Stepwise editing of an antibody Fv against a 3-keto-disaccharide hydrolase domain

The target is a 3-keto-disaccharide hydrolase domain-containing protein from Bacteroidota, represented by this sequence: MLRYVMLTLSGIIGFAHICAAQELQAVNRTVSGDAVIHLNEAPGAGIAWIKNKQFANGTIEFDVKGKNVLQQSFVGIAFHGVNDSTYDAIYFRPFNFQVPEAGRRSHAVQYISLPANDWPFLREQYPGKYEHEVNPSTDPNKWFHVKIVVTDTEATAYLNGDRCLTVTLLSKQKNGMIGYWVGNNSGGDWKNLTIN

The starting binder is an antibody Fv: VH: QVQLQQSGPRLVRPSQTLSLTCAISGDSVSTIAAAWNWIRQSPSRGLEWLGYTYYTDAWENDYAVSVKSRITVNPDTSRNQFTLQLNSVTPEDTALYYCARTLTTDGAFYWGQGTLVTVSS VL: QSALTQPASVSGSPGQSITISCTGTSSNIGGTNFVSWYQQHPDKAPKVLLYYVSKRPSGVSSRFSGSKSGNTASLTISGLQAEDQADYHCSSLAKGRGWVFGGGTKLTVL

Co-folded model of the target and the binder:
């Protein structure tokens, strides 16, 4: 009988209720991994949308790792997605966390709302409003924790508990798809995603 | 090997604009890993960083507070060089002027040969 | 006054070791590893000896070493040679100010 020993295993079965694998729809990337999601490097932006998940307001939390290579580590989250070309994103540039140029450090975390509000337009028209530096003690080659609080009007990003960016949301849509996001020539790794 | 070659006038009259050029060989002024600096040296003030420019997807710059109202550092991609313009000079701007490259990975200055500029009537 | 404090002069004999100090604040040396040392012979441009506190560029003798503790960076030159007679400058990234330099140290080899 594992039958009455199975009463002990019934408690173990209870733990299995907690975890479910995410089903992902890849855009311009190969997605791999299980507990740690990996997106490979490729030209252009890439997304791994979480299938059957819609997001409006709430708190997004995850751990993410990029690398300290100039212009080759754009990593973050896309949300309020309508399609593969229309979404909001908040992403990080780890290669700008600890560089000597103050101008580069000011581009460490970025908000965009595509297609109309990409970083070149936002930087030119609204300098300093949709990007910011992060805590300069942050190691660009290690995991860092991200929290993003999204309301009807604003998104606020925290890196390792430090608030680093608050923006007014620019998208027309207030709900939509959510997924892992990488920029041009970038890949990355994510774990411990929660959406509440 | 990257080399920096400076040129420009050695004498400038007070109230005029000091203009210096730094030509780059062995690298591009547009390389994203570098910043392009001007530094001057005088007996009374020693070495003094003046400012830089650098490129990623757009040109950016920053300048020392002491000269910020008078200085411009400009790239010239067609000639692979960058320039210093310092407006409204006085005799106190007399110094040995250096251009210098820094890399984001090390933060060290790699210097040109220097140009002595005298500001005098 | 220079943002970073160096002794005005130091001296040593051939074969000896000497150390040059560079003292700043928590806003510069104490808060960054972008600290460098330069050697300058008369009528020559400065030449980098050390960067990122202690790293040597290719072609720089291992006789030059660097360290940092708190707000003070140090350059050590071992096995002094006549050609080491020069001016020595430190630099540091400075929060909100770009780059700052020490006042320089004249090394005399006796």
């Amino acid at each position: 009988m594992l039958r009455y020993v199975m009463l002990t295993l019934s408690g173990i079965i209870g733990f299995a209720h907690i975890c479910a694998a995410q089903e992902l729809q890849a855009v311009n990337r190969t997605v791999s991994g299980d507990a740690v999601i990996h997106l490979n490097e490729a030209p252009g932006a890439g997304i791994a949308w979480i299938k059957n998940k819609q997001f409006a307001n709430g708190t997004i939390e995850f751990d993410v790792k990029g690398k300290n290579v100039l212009q080759q580590s754009f990593v973050g989250i896309a949300f309020h997605g309508v399609n593969d070309s229309t979404y909001d994103a908040i992403y990080f540039r780890p290669f700008n966390f600890q560089v000597p140029e103050a101008g580069r450090r000011s581009h460490a975390v970025q908000y965009i709302s595509l297609p109309a509000n990409d970083w070149p337009f936002l930087r030119e028209q609204y300098p300093g409003k949709y990007e910011h530096e992060v805590n300069p003690s942050t190691d660009p080659n290690k995991w860092f924790h991200v929290k993003i609080v999204v309301t009807d009007t604003e998104a606020t990003a925290y890196l390792n508990g430090d608030r680093c960016l608050t923006v007014t949301l620019l998208s027309k849509q207030k709900n939509g798809m959510i997924g892992y996001w990488v920029g041009n020539n970038s890949g990355g790794d994510w774990k411990n995603l929660t959406i509440n | 090997q990257v080399q920096l070659q400076q040129s420009g006038p050695r004498l400038v009259r007070p109230s005029q604009t000091l203009s210096l050029t730094c030509a780059i060989s062995g690298d591009s002024v547009s390389t994203i890993a570098a910043a392009w600096n001007w530094i001057r040296q005088s007996p009374s003030r020693g070495l003094e960083w003046l400012g830089y420019t650098y490129y990623t997807d757009a040109w950016e710059n920053d300048y020392a507070v002491s000269v910020k109202s008078r200085i411009t550092v400009n790239p010239d991609t067609s000639r692979n060089q960058f320039t210093l313009q310092l407006n409204s000079v006085t005799p106190e701007d007399t110094a040995l002027y250096y251009c210098a490259r820094t890399l984001t990975t090390d933060g060290a200055f790699y210097w040109g040969q220097g140009t002595l500029v005298t500001v005098s009537s | 006054q220079s943002a970073l404090t160096q002794p005005a002069s130091v001296s040593g004999s051939p074969g000896q070791s000497i150390t040059i100090s560079c003292t700043g604040t928590s806003s510069n040396i104490g808060g960054t590893n972008f600290v460098s040392w330069y050697q300058q012979h008369p009528d020559k441009a400065p030449k980098v000896l050390l960067y990122y506190v202690s790293k040597r560029p290719s072609g720089v003798s291992s006789r030059f070493s660097g360290s940092k503790s708190g707000n003070t960076a140090s350059l050590t030159i071992s096995g002094l040679q006549a050609e080491d007679q020069a001016d020595y400058h430190c630099s540091s990234l400075a929060k909100g100010r770009g780059w700052v330099f020490g006042g320089g140290t004249k090394l005399t080899v006796l």

Binder residues are marked HC (heavy chain) or LC (light chain), unmarked residues belong to the target, and numbering is sequential along each chain. All structures and binding outcomes are computational estimates, and none has been measured.

The site centres on the target loop Q98 to E101 and the helical stretch A102 to R105, with L70, Q71, H107 and W119 nearby. In the starting model, the light chain covers V99 and P100, while the heavy chain gathers around L70, E101 and R104. Each variant is made from, and compared with, the incumbent, the best design so far.

1. HC I32->N / HC T104->I scores far below the starting design. In the incumbent, HC I32 of CDR-H1 rests against L70 and Q71, and HC T104 of CDR-H3 lies among L70, V99 and R104. The variant cannot be placed reliably on the target, so its contacts are unknown. Lost hydrophobic surface at the first position or added bulk at the second could be responsible.

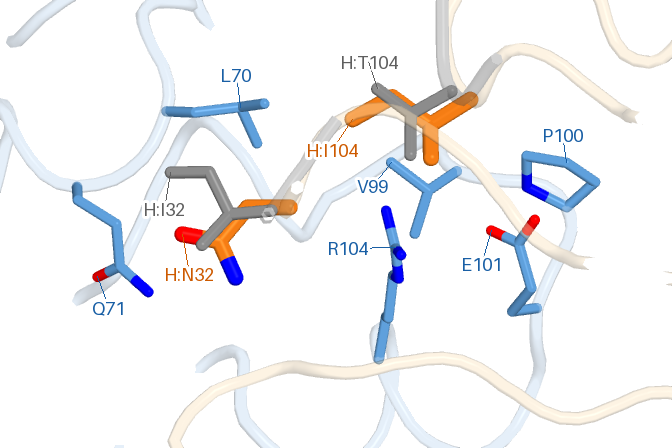
HC T104->I and HC I32->N near target L70, Q71, V99 and R104, with old side chains in gray, new ones in orange and target residues in blue. Throughout, dashed lines are the polar contacts of just the one model drawn; the text counts only contacts that most of the models share.

2. With HC Y54->V / HC T104->I, predicted affinity decreases sharply. HC Y54 of CDR-H2 spans E101, G103 and R104 and hydrogen-bonds to the R104 backbone, a reach that valine lacks. Again no dependable complex emerges. Both variants so far contain HC T104->I, but neither separates it from its partner.

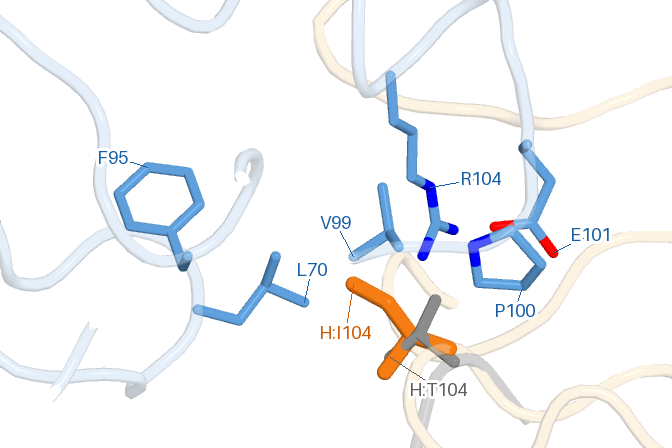
HC T104->I among target L70, V99, E101 and R104.

3. HC Y52->K / HC T102->K scores below the incumbent. In CDR-H2, HC K52 keeps the tyrosine's contact with E101 and adds a salt bridge, whereas HC K102 in CDR-H3 finds no lasting partner. New backbone hydrogen bonds reach R104, but HC Y54 loses its hydrogen bond, HC I32 leaves L70 and HC D57 leaves W119. These losses appear to outweigh the new charge pair.

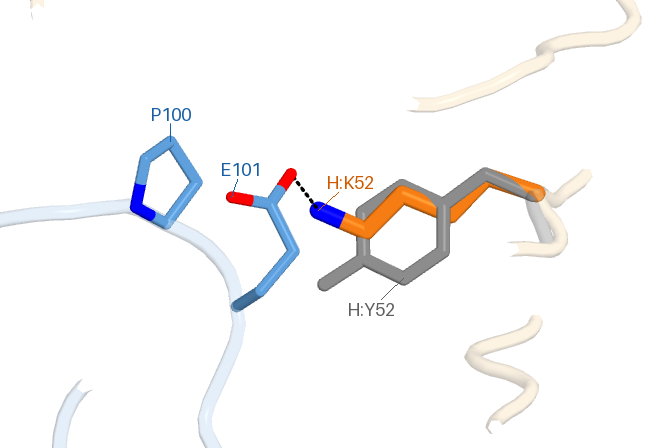
HC Y52->K beside target P100 and E101, with the old binder laid onto the new pose.

4. HC Y54->G / LC F34->L brings a large decrease in predicted affinity. Glycine removes the ring lying across E101 and R104, and leucine replaces the CDR-L1 ring that covers V99 and P100. Losing aromatic surface on both chains is a plausible cause, although the modelled complex is too uncertain to confirm it.

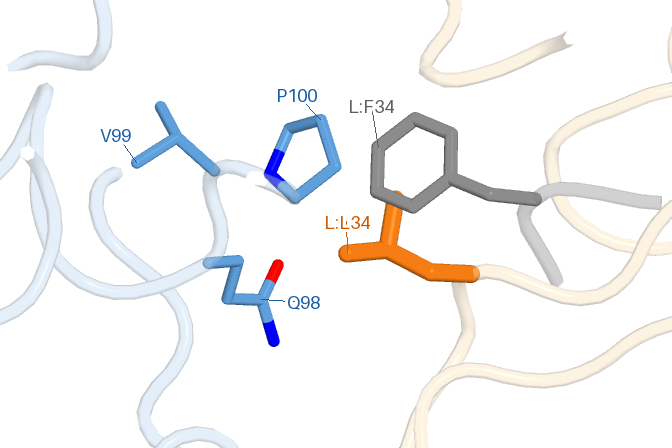
LC F34->L next to target Q98, V99 and P100.

5. The variant HC D57->L / HC E60->Q scores far below the incumbent. Both edits remove a negative charge from CDR-H2, where HC D57 meets W119 and HC E60 hydrogen-bonds to H107. With no trustworthy placement of the variant, contacts cannot explain the drop.

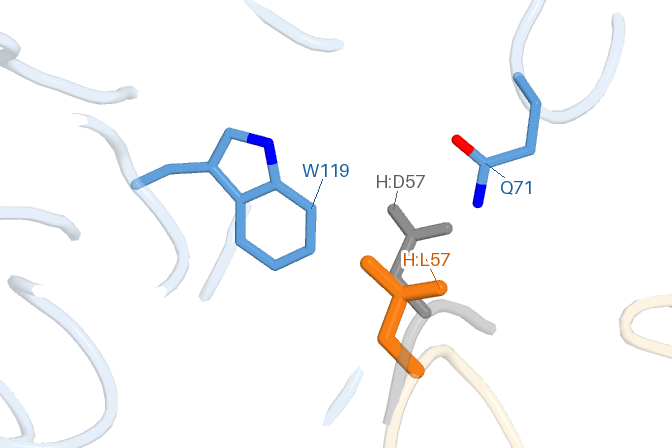
HC D57->L with target Q71 and W119.

6. With HC D57->Y / LC F34->H, predicted affinity increases, and this variant becomes the incumbent. HC Y57 still meets W119 and now extends to Q71, touching it and forming a hydrogen bond. LC H34 keeps a ring against V99 and P100 while bonding to the Q98 backbone. Nearby, HC T56 settles against R104, and HC E60 loses its bond to H107. Each new ring combines packing with a polar group, which may suit this partly polar surface, but their contributions cannot be separated.

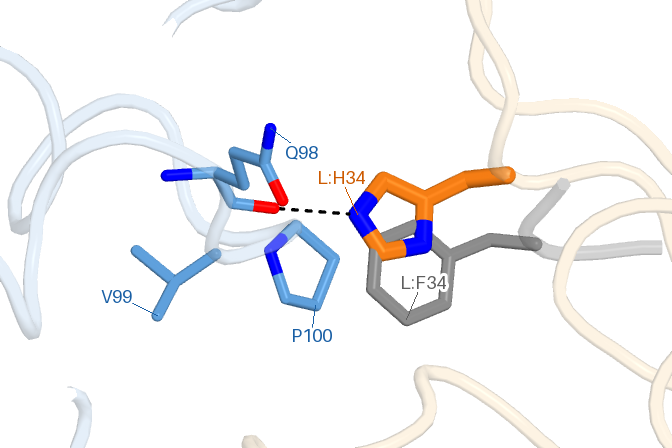
LC F34->H alongside target Q98, V99 and P100.

7. HC A33->K / HC Y54->F leaves predicted affinity essentially unchanged, and the incumbent stays. HC K33 in CDR-H1 lies against L70, which alanine only grazes, and HC F54 covers E101, G103 and R104. HC A34 gains a backbone bond to R104, while HC T56 parts from R104 and HC T104 from V99. The hydroxyl of HC Y54 seems dispensable, unless the lysine masks its loss.

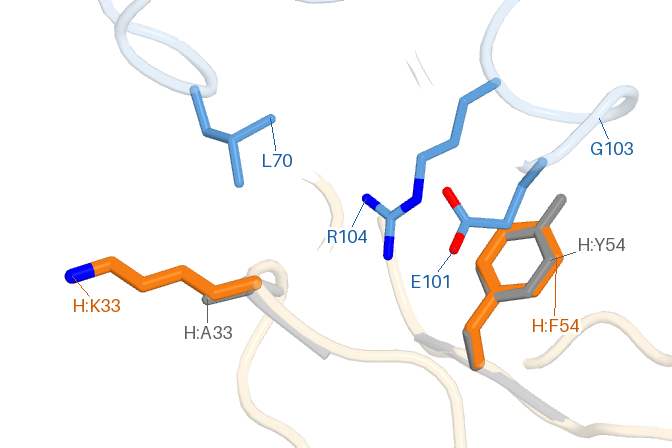
HC Y54->F and HC A33->K with target L70, E101, G103 and R104.

8. HC A33->K / LC Y52->F scores above the incumbent, and both edits are carried forward. The lysine again reaches L70, presumably through the hydrocarbon part of its long side chain. In CDR-L2, LC F52 only brushes Q98, just as the tyrosine does, so contacts reveal no role for that edit. The added packing is a possible explanation, but no variant tests it alone.

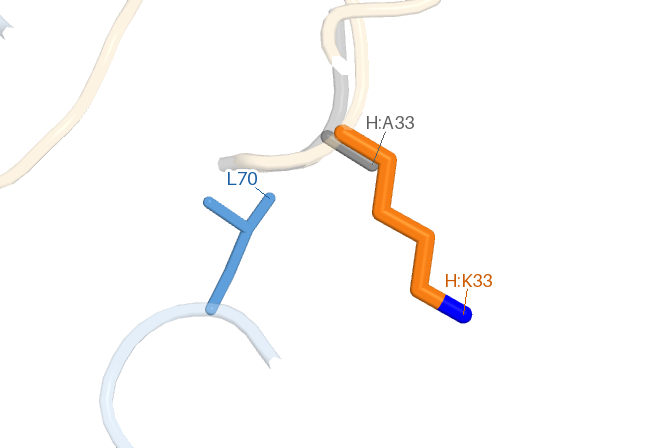
HC A33->K beside target L70.

9. For HC Y54->V / HC T56->N, predicted affinity decreases. Valine hardly reaches E101 and R104, against which the tyrosine lies. In the same loop, HC N56 keeps the contact with R104 and adds a hydrogen bond to it, and HC E60 meets G103. These gains apparently fail to make up for the missing ring.

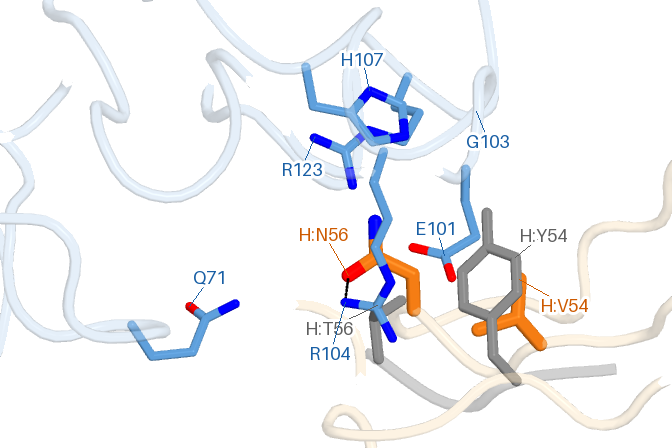
HC T56->N and HC Y54->V near target Q71, E101, G103 and R104.

10. HC I32->N / HC T104->L scores far below the incumbent. HC N32 retains the backbone hydrogen bond to R104 but gives up the packing against L70 and Q71, and HC Y57 also loses Q71. HC L104 still touches L70, V99 and R104, but lacks the hydrogen bond that threonine makes to E101 in this incumbent. A nonpolar contact and a polar one disappear together, and either may matter.

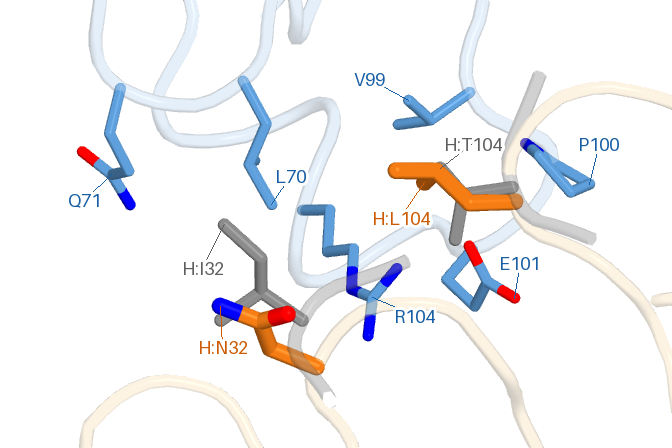
HC T104->L and HC I32->N with target L70, Q71, V99, E101 and R104.

11. With HC Y52->R / LC H34->T, predicted affinity decreases steeply. The edits remove one ring beside E101 and another that sits on P100 and bonds to the Q98 backbone. Arginine could in principle pair with E101, but the variant has no reliable binding geometry in which to check this. As in variant 3, a positive charge here brings no evident benefit.

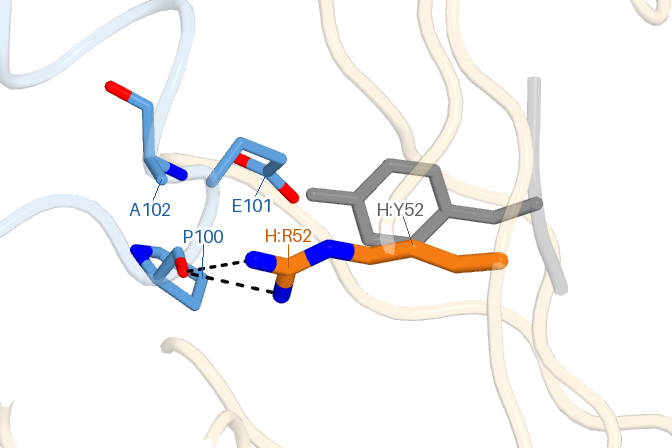
HC Y52->R near target P100, E101 and A102.

12. HC Y57->V / LC L93->Y scores below the incumbent. In CDR-L3, LC Y93 preserves the leucine's contact with P100 and bonds to its backbone, and the heavy chain gains hydrogen bonds to P100, G103 and R104. However, HC V57 holds neither Q71 nor W119, HC I32 leaves L70 and Q71, and HC T104 leaves V99. Extra hydrogen bonds seem a poor exchange for this much packing.

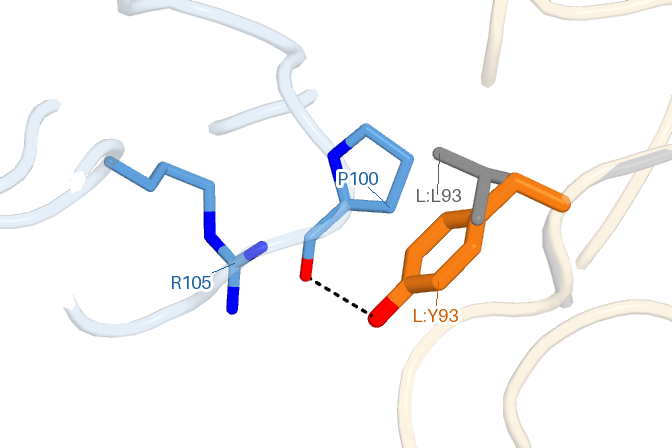
LC L93->Y with target P100 and R105, the old binder being superimposed on the new pose.

13. HC Y54->N / HC T104->Y decreases predicted affinity. Asparagine makes only glancing contact with E101 and R104. HC Y104 keeps L70 and V99 but loses the threonine's contact with R104 and its hydrogen bond to E101. Both edits thus withdraw from the same charged residues, which probably accounts for the result.

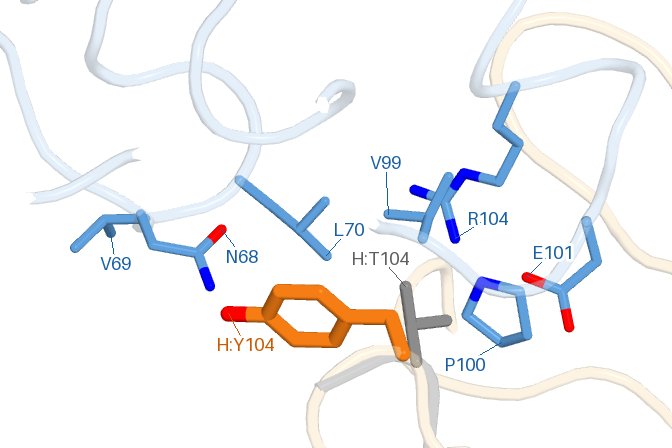
HC T104->Y among target L70, V99, E101 and R104.

14. The pair HC A35->K / HC T104->M scores far below the incumbent. HC A35 of CDR-H1 sits at the edge of E101, to which HC T104 is hydrogen-bonded. Two long side chains may crowd a space suited to small ones, but the variant's position on the target is too doubtful to show this.

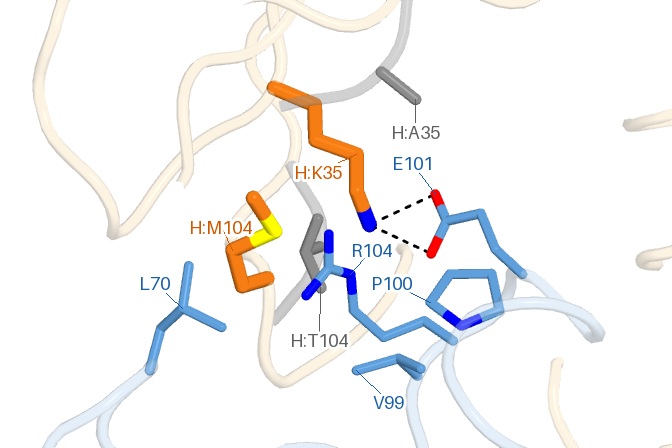
HC T104->M and HC A35->K near target L70, V99, E101 and R104.

15. With HC Y54->V / LC F52->Y, the latter restoring the starting residue, predicted affinity decreases greatly. Valine loses E101 and scarcely meets R104, while LC Y52 remains at the margin of Q98. New heavy-chain contacts with A102, G103 and R123 do not compensate. The lost ring is again a likely cause. The drop may exceed that of variant 9 because HC N56 is absent or because the reversion has its own cost.

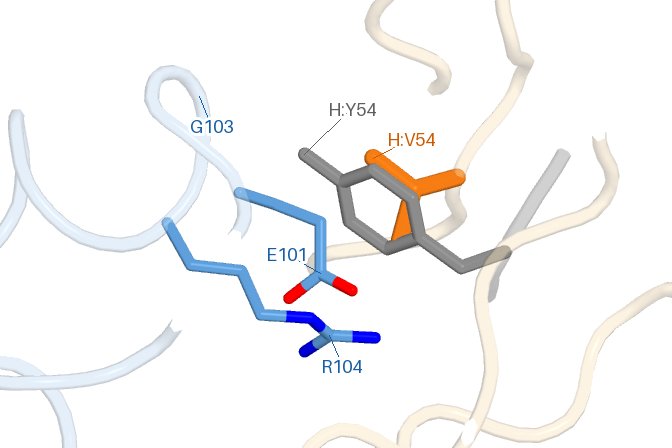
HC Y54->V beside target E101, G103 and R104.

16. HC T56->D / HC A58->K scores above the incumbent and replaces it. Where threonine simply rests against R104, HC D56 adds a salt bridge to it and a hydrogen bond to Q71. HC K58, also in CDR-H2, makes no persistent target contact, and neither does the alanine it replaces. A carboxylate between an arginine and a glutamine amide is the likelier source of the gain, though an indirect effect of the lysine remains possible.

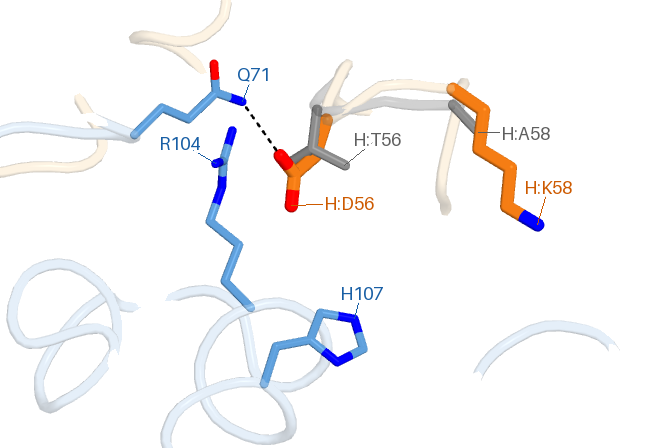
HC T56->D and HC A58->K with target Q71, R104 and H107.

17. HC Y54->D / LC H34->F produces a large decrease in predicted affinity. HC D54 forms a salt bridge with R104 but also lies close to the negative charge of E101. LC F34 lies along Q98, V99 and P100 without the histidine's hydrogen bond, and HC E60 regains its bond to H107. Charge repulsion, the lost tyrosine ring and the lost bond to Q98 may all contribute.

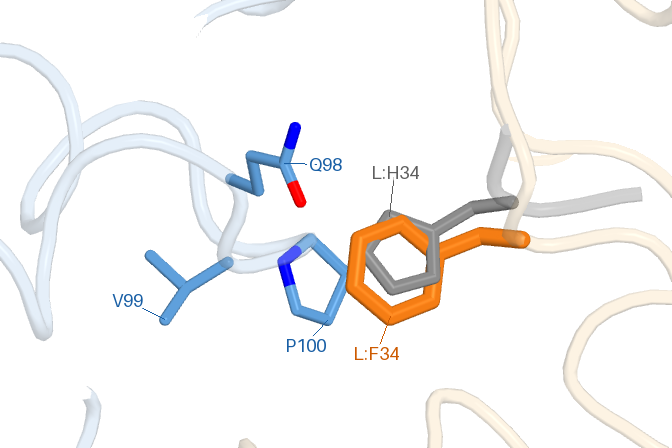
LC H34->F next to target Q98, V99 and P100.

The best design overall is variant 16, which scores far above the start and has a confidently predicted interface. It carries HC A33->K / HC T56->D / HC D57->Y / HC A58->K / LC F34->H / LC Y52->F.

Its sequence is: VH: QVQLQQSGPRLVRPSQTLSLTCAISGDSVSTIKAAWNWIRQSPSRGLEWLGYTYYDYKWENDYAVSVKSRITVNPDTSRNQFTLQLNSVTPEDTALYYCARTLTTDGAFYWGQGTLVTVSS VL: QSALTQPASVSGSPGQSITISCTGTSSNIGGTNHVSWYQQHPDKAPKVLLYFVSKRPSGVSSRFSGSKSGNTASLTISGLQAEDQADYHCSSLAKGRGWVFGGGTKLTVL

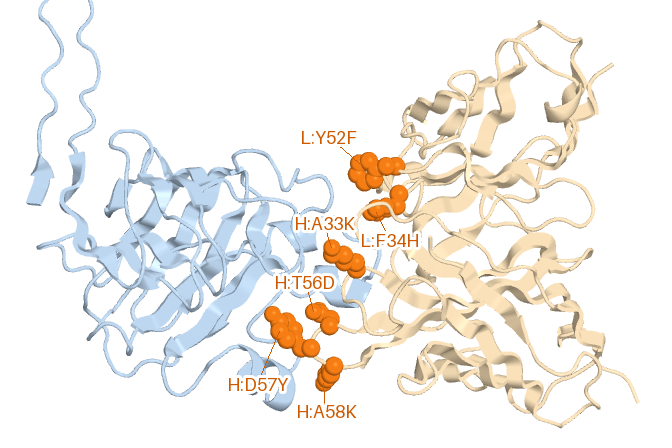
The whole final complex, with the target in pale blue, the binder in pale orange and side chains that differ from the start as orange spheres.

Against this target, the predictions favor a binder that surrounds E101 and R104 while keeping its packing against L70, Q71 and P100. At the centre, they favor aromatic rings at HC 52 and HC 54, small residues such as HC A35 and HC T104, and an aspartate at HC 56 to pair with R104. On one flank, they favor hydrophobic HC I32 against L70 and Q71, with HC Y57 spanning Q71 and W119. On the other, LC L93 and LC W99 cover P100, and LC H34 supplies a ring that also bonds to the Q98 backbone.

Because every variant pairs two edits, these preferences remain inferences. The predictions disfavor variants with a small nonaromatic residue at HC 54, a bulkier one at HC 104, asparagine at HC 32, or a positive charge introduced next to E101. New hydrogen bonds and salt bridges are most promising where the existing packing is preserved.